Target, the NlpC/P60 domain-containing protein from Geobacillus stearothermophilus: MAGGTADVREAKQQVSAADSAATESSASLADRIIDIAEKYLGARYLYGASPSRTDVFDCSSFTMRVFGEAGISLPRTSIAQAQAGRTVSFGQLQKGDLVFFDTDSNGTINHVGIYAGNGQMINATVSLGVTYSSLTSSYWKTRFVKAVRVLN

Starting binder, a nanobody: QVQLQESGGGLVQAGGSLRLSCAASGGTGSIGAMAWFRQAPGKAREFAAGIRLVRGRTDYEDSVKGRFTISRDNAKNTMYLQMNSLKPEDTAVYYCAAALNVRSRRVREESDYGYWGKGTQVTVSS

The two are predicted to dock like this:
């Protein structure tokens, strides 16, 4: 598990059973969410993929699966997920935030990803499947609609 | 339009050190991973070391672990490869490569990388 470049100013805590089960911090939960999401890198895209599948995803079934494995229920669609937490500005993004896009330029959210830090998200895309994508690329930056935080 | 420029290659005695640099320009905010590949004479080009933007995760081919260190200065858009304890079998052209999208936990394949530098020669004499 080691190999992280985590900032050691947040002092290592001696882990107890109570701390590991009941008191996981939002930062620790966010790291676990990204770890879970990385398990699915390269999985193919299938529009309308069943939430029970782990071999293919659409954008919102991917986020639903990842958060579900971390104990957080998300609704099925990207539009509904955009209402599932508190709104966060682009400049205040933190790991684990959900980021939403309009890729058809029709005024409606149709895509979602998971912010992973350093201007990067993990999202299920038609062309590449589950991949890291840059939020600062011209394509994603111009299509960004909103972000929400579902973690405390 | 990512462009990559390597520098720092040269001739060095076995046991010596070199530091390679790769300066990235154009569209660099979209880069998800960077790596060094190397091609020895008569051999296929192979992965040597890589670094992912997120979490700064590094990866090394077994033959260079402990001797090579990859790092990235995001403010300067520059990747470095510190090569210590060099051996004659490290002789190769070293190529800097960049990937916009990271589609696997270990991004070691040439096909993961869409942008390439021209290469810099490293020659280690015995």
């Amino acid at each position: 598990m080691a190999g992280g470049t985590a900032d050691v100013r947040e002092a290592k805590q001696q882990v107890s059973a109570a701390d590991s089960a009941a008191t996981e911090s939002s930062a620790s939960l966010a790291d676990r969410i990204i770890d879970i999401a990385e398990k699915y890198l390269g999985a193919r895209y299938l529009y309308g993929a069943s939430p029970s599948r782990t071999d293919v995803f659409d954008c919102s079934s991917f986020t639903m699966r990842v958060f579900g494995e971390a104990g957080i229920s998300l609704p099925r669609t990207s539009i509904a997920q955009a209402q599932a937490g508190r709104t966060v500005s682009f400049g205040q993004l933190q790991k684990g935030d959900l980021v939403f896009f309009d890729t058809d330029s029709n005024g409606t959210i149709n895509h979602v990803g998971i912010y992973a830090g350093n201007g990067q998200m993990i999202n299920a895309t038609v062309s590449l499947g589950v991949t890291y994508s840059s939020l600062t690329s011209s394509y994603w930056k111009t299509r960004f609609v909103k972000a929400v935080r579902v973690l405390n | 339009q990512v462009q990559l420029q390597e520098s720092g290659g040269g001739l060095v005695q076995a046991g010596g050190s070199l530091r390679l640099s790769c300066a990235a320009s154009g569209g660099t905010g979209s880069i998800g991973a960077m790596a060094w590949f190397r091609q020895a004479p008569g051999k296929a080009r192979e992965f040597a070391a890589g670094i992912r933007l997120v979490r700064g995760r590094t990866d090394y081919e077994d033959s260079v672990k402990g001797r090579f260190t990859i790092s990235r200065d995001n403010a300067k858009n520059t990747m470095y490869l510190q090569m210590n304890s060099l051996k004659p079998e490290d002789t190769a052209v070293y190529y800097c490569a960049a990937a916009l999208n990271v589609r696997s936990r270990r991004v070691r394949e040439e096909s993961d990388y869409g942008y390439w530098g021209k290469g810099t020669q490293v020659t280690v004499s015995s």

Residues are numbered sequentially along each chain as shown, not by an antibody scheme. Both the structures and the outcomes below are computed; nothing here has been measured at the bench.

The site on the target has three parts. An acidic helix carries Asp31, Asp35 and Glu38, with Ile34 among them. Neighbouring strands offer Ala116, Gly117 and Gln120, then the run from Leu128 to Ser134. Loops around Leu41, Asn118 and Thr136 complete the surface.

In the starting model, the binder's CDR2 arginines, Arg52, Arg55 and Arg57, face the acidic helix, while Leu53 and Val54 lie over the strands. In CDR3, Asn101 and Val102 hydrogen-bond along the target's Thr131 and Tyr132, and Arg103 pairs backbone to backbone with Gly42. Gly29, in CDR1, reaches Ser134 and Thr136 through its backbone.

## Candidate 1: positions 29, 57 and 105

The mutations are Gly29 to Arg, Arg57 to Thr and Arg105 to Ala. In the parent, Gly29 makes backbone hydrogen bonds to the target's Ser134 and Thr136, Arg57 forms salt bridges with Asp35 and Glu38, and Arg105 lightly touches Glu38, Lys39 and Leu41.

This candidate is a far poorer predicted binder, so the parent stays. The model gives no reliable placement, and therefore no new contacts to read. Losing the positive charge of Arg57 beside two acids may contribute, but the three mutations cannot be separated.

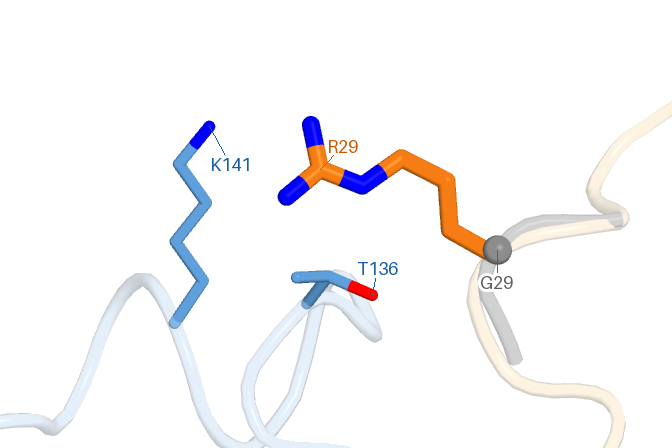
Gly29 to Arg laid onto the earlier design's pose, near the target's Thr136 and Lys141, with the old side chain gray, the new one orange and the target's residues blue. In every panel, a dashed line is a polar contact in that particular model; the description keeps to bonds found in a majority of the models.

## Candidate 2: positions 30, 55 and 102

Here Ser30 becomes Gly, Arg55 becomes Gly and Val102 becomes Leu. Ser30 only grazes the target. Arg55 does much more: it forms salt bridges with Asp31 and Asp35, hydrogen-bonds to the backbone of Asp31 and packs on Ile34. Val102 hydrogen-bonds through its backbone to Thr131 and Tyr132, and its side chain rests on Tyr132.

The result is a far poorer predicted binder, and the parent is kept. Again the model cannot place the binder with confidence. Glycine has no charged side chain to answer the aspartates, which is a likely part of the loss, though not one this trio isolates.

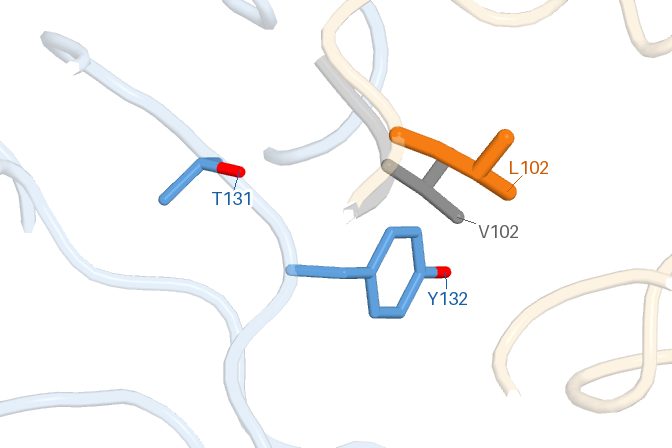
Val102 to Leu, with the target's Thr131 and Tyr132 drawn.

## Candidate 3: position 54

A single mutation, Val54 to Glu. The parent's valine, in CDR2, packs on the target's Ala116, Gln120 and Tyr132.

On its own, this change makes a far poorer predicted binder; the parent is unchanged. No trustworthy pose comes out. With one mutation the effect belongs to position 54, and the probable reason is that a negative charge replaces a small nonpolar side chain in a packed spot.

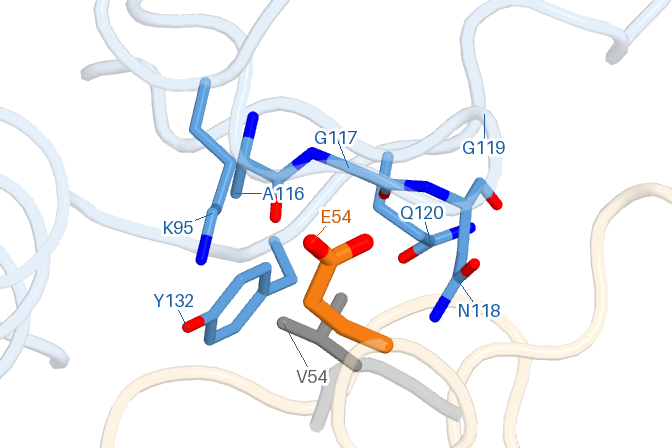
Val54 to Glu laid onto the earlier design's pose, with the target's Lys95, Ala116, Gly117, Asn118, Gly119, Gln120 and Tyr132 drawn.

## Candidate 4: position 100

Leu100 to Glu, in CDR3. The leucine sits at the margin, making only slight contact with the target's Tyr132.

This candidate is a better predicted binder and becomes the parent. Glu100 makes light contact with Gln120 as well as Tyr132, which is too little to explain the gain. A charged side chain may simply suit a loosely covered position better than a greasy one, but the contacts do not prove it.

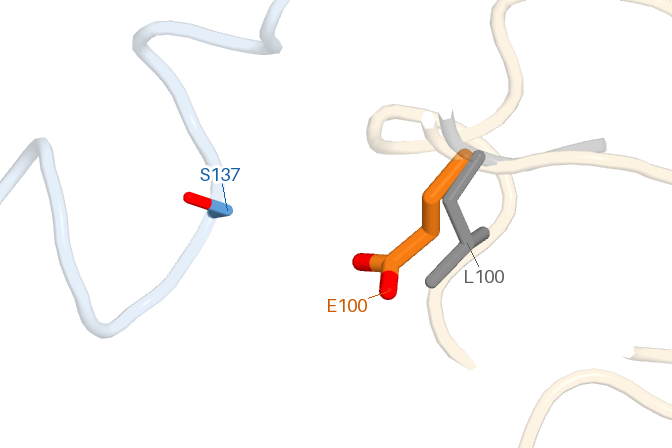
Leu100 to Glu, with the target's Ser137 drawn.

## Candidate 5: positions 29, 54 and 103

Three mutations go onto the new parent: Gly29 to Ser, Val54 to His and Arg103 to Trp. Gly29 still makes its backbone hydrogen bonds to Ser134 and Thr136. Val54 packs on Gln120 and Tyr132. Arg103 shares a backbone-to-backbone hydrogen bond with Gly42 and lies against Leu128.

As a predicted binder it is far poorer, and the parent carries on. The modelled complex is too uncertain to yield contacts. Histidine is larger and more polar than valine, a plausible problem at position 54, but the other two changes may share the blame.

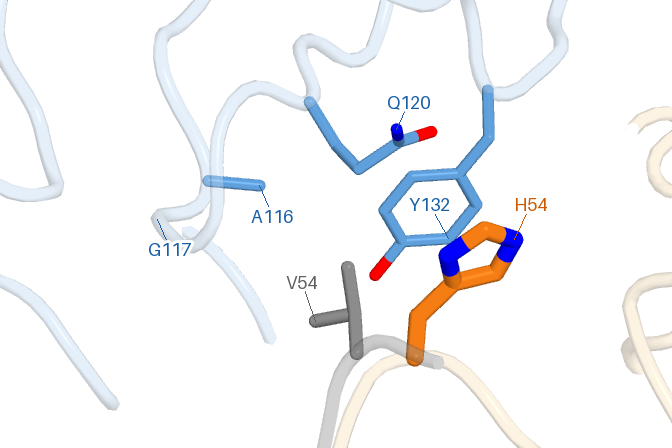
Val54 to His, with the target's Ala116, Gly117, Gln120 and Tyr132 drawn.

## Candidate 6: positions 100, 102 and 105

Glu100 becomes Arg, Val102 becomes Lys and Arg105 becomes Met. Glu100 and Arg105 are both lightly engaged in the parent, the first with Gln120 and Tyr132, the second with Glu38, Lys39 and Leu41. Val102 is central, with backbone hydrogen bonds to Thr131 and Tyr132 and side-chain packing on Tyr132.

A far poorer predicted binder results, so nothing is carried forward. The model offers no dependable arrangement. Lysine puts a long, charged chain where a compact nonpolar one packs, which may be costly; the group as a whole leaves that untested.

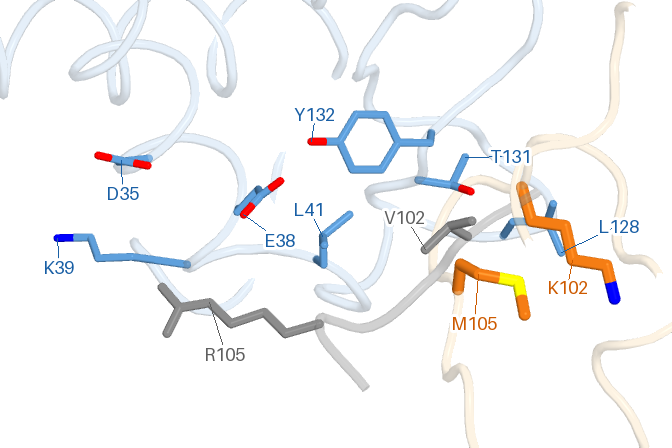
Val102 to Lys and Arg105 to Met laid onto the earlier design's pose, with the target's Asp35, Glu38, Lys39, Leu41, Leu128, Thr131 and Tyr132 drawn.

## Candidate 7: position 53

Leu53 to Phe, alone. The CDR2 leucine packs on the target's Asn118 and Gln120.

The candidate is a poorer predicted binder, though not drastically so, and the parent remains. Phe53 gains a backbone hydrogen bond to Asn118 but no longer packs on Asn118 and Gln120. The larger, flat aromatic ring probably fits this surface less well than leucine does.

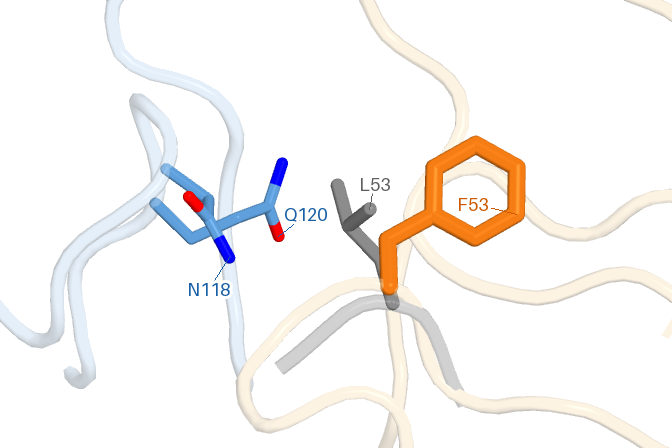
Leu53 to Phe, with the target's Asn118 and Gln120 drawn.

## Candidate 8: positions 53, 54 and 102

Leu53 to Phe returns, now with Val54 to Ala and Val102 to Ala. In the parent, Leu53 packs on Asn118 and Gln120, Val54 on Gln120 and Tyr132, and Val102 on Tyr132 while its backbone bonds to Thr131 and Tyr132.

Together they give a far poorer predicted binder; the parent stands. No pose can be relied on. The drop is larger than with Phe53 alone, so the added alanines matter in this setting. One possible cause is lost nonpolar contact from trimming both valines, but which of the two counts is unresolved.

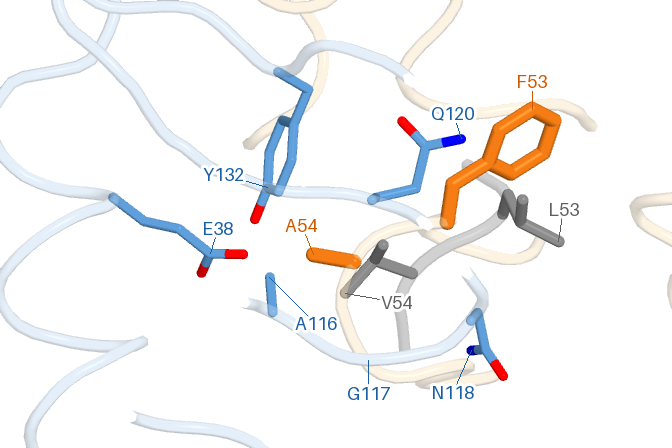
Val54 to Ala and Leu53 to Phe, with the target's Glu38, Ala116, Gly117, Asn118, Gln120 and Tyr132 drawn.

## Candidate 9: positions 32, 100 and 104

The mutations are Gly32 to Arg, Glu100 to Lys and Ser104 to Thr. All three parent residues touch the target only lightly: Gly32 at Gln120, Glu100 at Gln120 and Tyr132, Ser104 at Leu41.

Even so, this is a far poorer predicted binder, and the parent is retained. The placement is lost. Such faint contacts cannot account for so large a fall, and the trio does not show which mutation drives it.

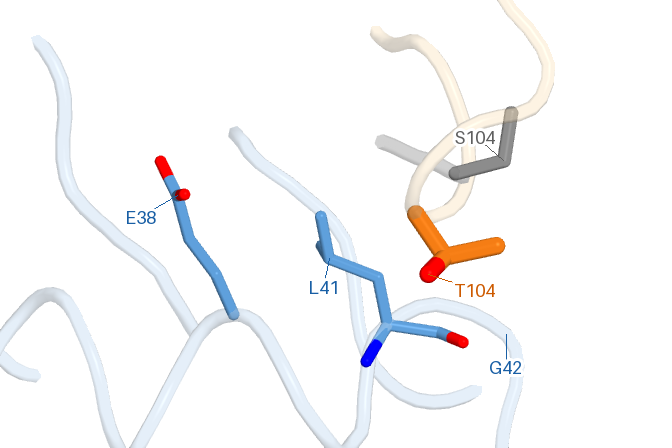
Ser104 to Thr laid onto the earlier design's pose, with the target's Glu38, Leu41 and Gly42 drawn.

## Candidate 10: positions 29, 52 and 105

Gly29 to Arg is combined with Arg52 to Leu and Arg105 to Pro. Gly29 has its backbone hydrogen bonds to Ser134 and Thr136, Arg52 a salt bridge with Glu38, and Arg105 only slight contact with Glu38, Lys39 and Leu41.

This is a better predicted binder and the new parent. Arg29 keeps the backbone bond to Thr136, Leu52 packs on Tyr132 and Pro105 packs on Leu41. Nearby, Val54 gains contact with Gly117 and a backbone bond to Asn118, while Leu53 loses its packing. New nonpolar contact may outweigh the lost salt bridge, but the credit belongs to the set.

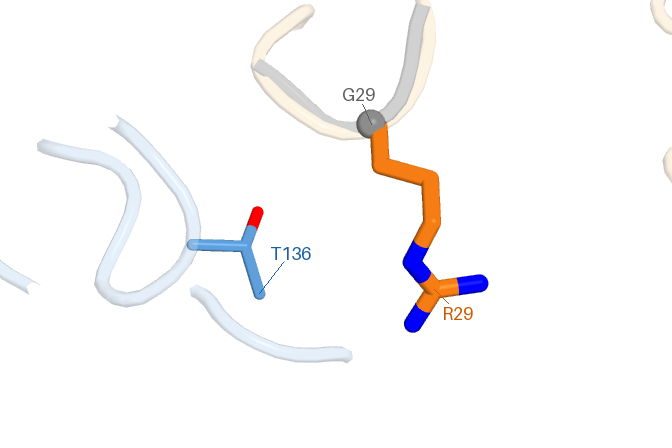
Gly29 to Arg, with the target's Thr136 drawn.

## Candidate 11: positions 31, 57 and 105

Ile31 becomes Trp, Arg57 becomes Asp and Pro105 becomes Asn. Ile31 brushes Gln120, Arg57 forms a salt bridge with Glu38, and Pro105 packs on Leu41.

The combination is a far poorer predicted binder, leaving the parent in place. The model cannot settle the complex. Asp57 would set a negative charge near Glu38, and like charges repel; that is a reasonable suspicion, not an isolated cause.

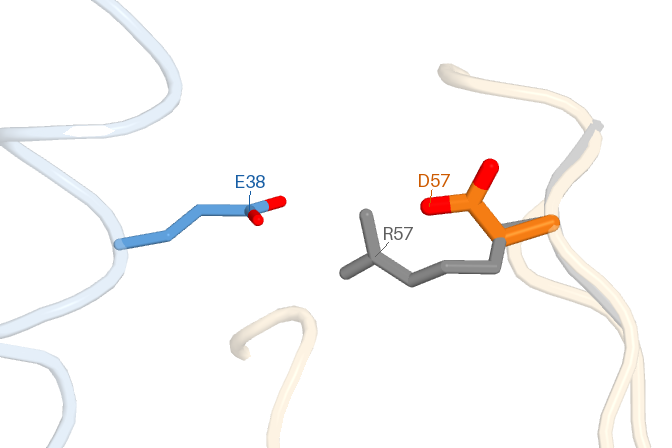
Arg57 to Asp laid onto the earlier design's pose, with the target's Glu38 drawn.

## Candidate 12: position 54

Val54 to Ala now comes alone. The valine packs on Ala116, Gly117, Gln120 and Tyr132, and its backbone hydrogen-bonds to Asn118.

It is a better predicted binder and takes over as the parent. Ala54 keeps the backbone bond and the packing on Gln120 and Tyr132. Ile31 gains a backbone hydrogen bond to Gln120, Leu53 gains one to Asn118, and Arg29 packs on Thr136. The smaller side chain may allow a closer fit around it.

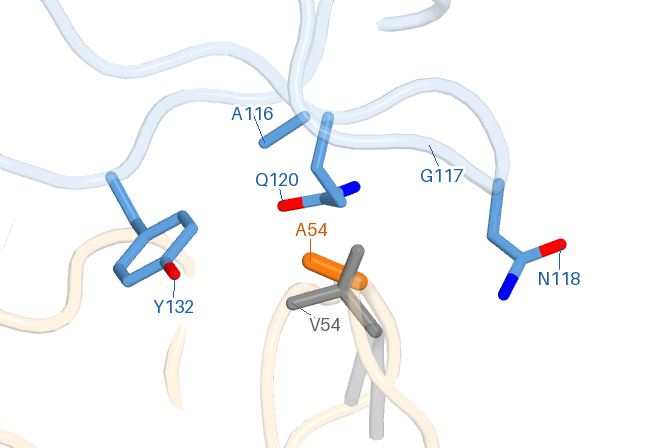
Val54 to Ala, with the target's Ala116, Gly117, Asn118, Gln120 and Tyr132 drawn.

## Candidate 13: position 101

Asn101 to Ile, in CDR3. The asparagine side chain hydrogen-bonds to the backbone of Tyr132 and to Ser133, and also packs on Leu128.

The switch gives a far poorer predicted binder; the parent does not change. No confident complex is modelled. Isoleucine's side chain cannot hydrogen-bond, so those polar links would go, the likeliest reason for the collapse.

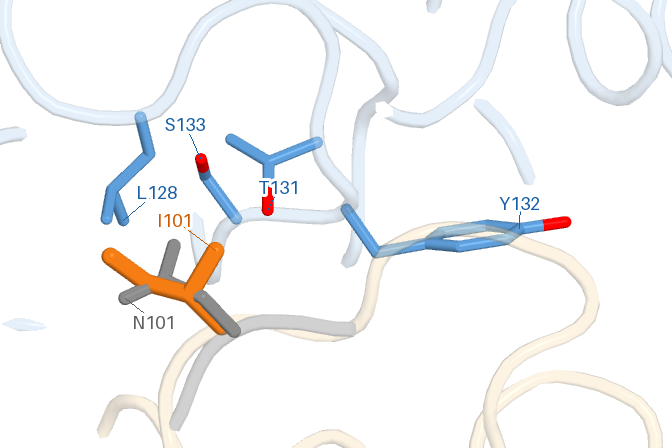
Asn101 to Ile laid onto the earlier design's pose, with the target's Leu128, Thr131, Tyr132 and Ser133 drawn.

## Candidate 14: position 54

Ala54 to Arg. The alanine packs on Gln120 and Tyr132 and hydrogen-bonds to Asn118 through its backbone.

This candidate is a far poorer predicted binder, and Ala54 stays in the parent. The binding pose becomes unreliable. Arginine is long and charged, probably too much for a place where alanine fits snugly.

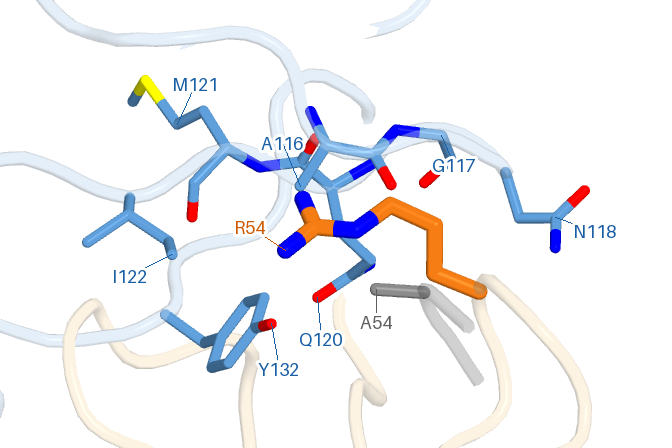
Ala54 to Arg laid onto the earlier design's pose, with the target's Ala116, Gly117, Asn118, Gln120, Met121, Ile122 and Tyr132 drawn.

## Candidate 15: position 32

Gly32 to Thr, in CDR1. The glycine makes only slight contact with Gln120.

The candidate is about as good a predicted binder as the parent, which is kept. Thr32 packs on Gln120, Tyr132, Ser133 and Ser134, yet this wider contact brings no clear gain. The contacts do not say what offsets it.

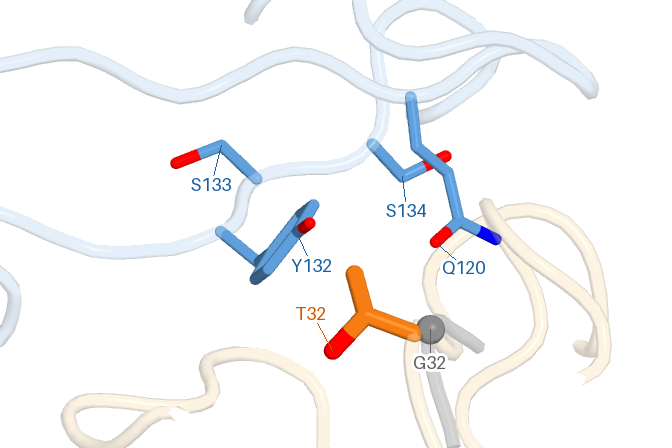
Gly32 to Thr, with the target's Gln120, Tyr132, Ser133 and Ser134 drawn.

## Candidate 16: position 31

Ile31 to Thr. The isoleucine's backbone hydrogen-bonds to Gln120.

It is a poorer predicted binder, and the parent is not replaced. Thr31 only skims Gln120 and the backbone bond is gone, although Leu53 now packs on Gln120. Losing that bond is the simplest explanation.

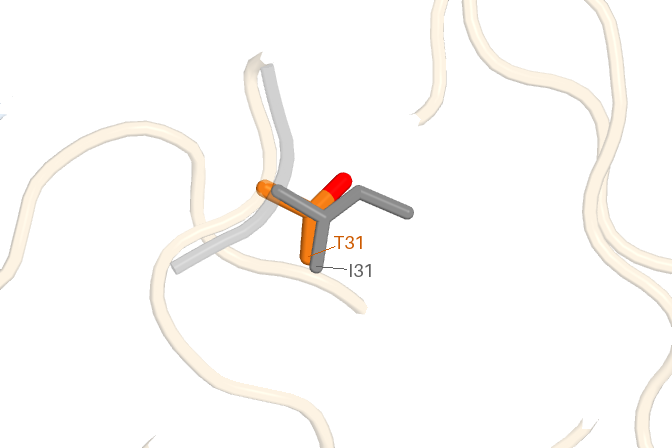
Ile31 to Thr, with no target residue close enough to be drawn.

## The final design

The best design is the parent set by candidate 12. It differs from the start by Gly29 to Arg, Arg52 to Leu, Val54 to Ala, Leu100 to Glu and Arg105 to Pro, and is a far better predicted binder than the starting nanobody.

Final binder: QVQLQESGGGLVQAGGSLRLSCAASGGTRSIGAMAWFRQAPGKAREFAAGILLARGRTDYEDSVKGRFTISRDNAKNTMYLQMNSLKPEDTAVYYCAAAENVRSPRVREESDYGYWGKGTQVTVSS

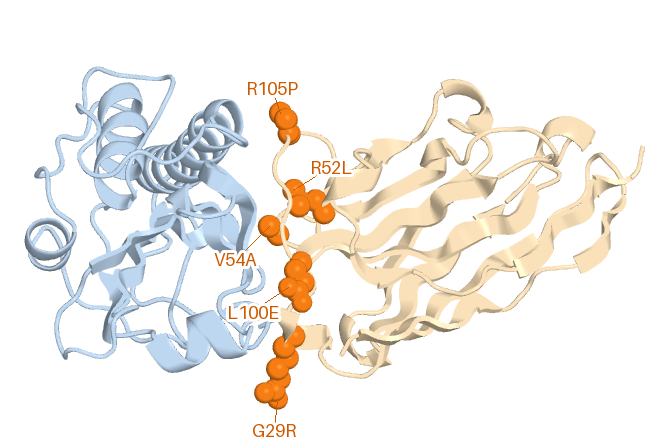
The whole final complex, target pale blue and binder pale orange, with the side chains that differ from the start as orange spheres.

## What this target wants from a binder

The predictions favor positive charge facing the acidic helix. In the final model, Arg55 bridges Asp35 and Glu38, and Arg57 bridges Glu38. Every candidate that removes either arginine fares far worse, though always alongside other mutations. Arg52 is more replaceable: leucine there belongs to a set that improves the prediction.

Over the strands, position 54 wants a small, uncharged side chain. Alanine beats valine when tested alone in the later parent, while glutamate and arginine, each also alone, are ruinous. Leucine is preferred to phenylalanine at 53, and isoleucine to threonine at 31.

In CDR3, Asn101 is best kept for its side-chain hydrogen bonds to Tyr132 and Ser133. Val102 appears to want a compact nonpolar side chain over Tyr132, but its replacements were never tested singly. At 100, glutamate improves on leucine; arginine and lysine appear only in failing groups.

Arg29 and Pro105 are supported only as part of a successful set, and Arg29 lies near the target's Lys141, a like charge worth watching. Position 32 tolerates threonine without benefit. Overall, the predictions favor keeping the arginines at 55 and 57, keeping Asn101, and avoiding bulk or charge at position 54.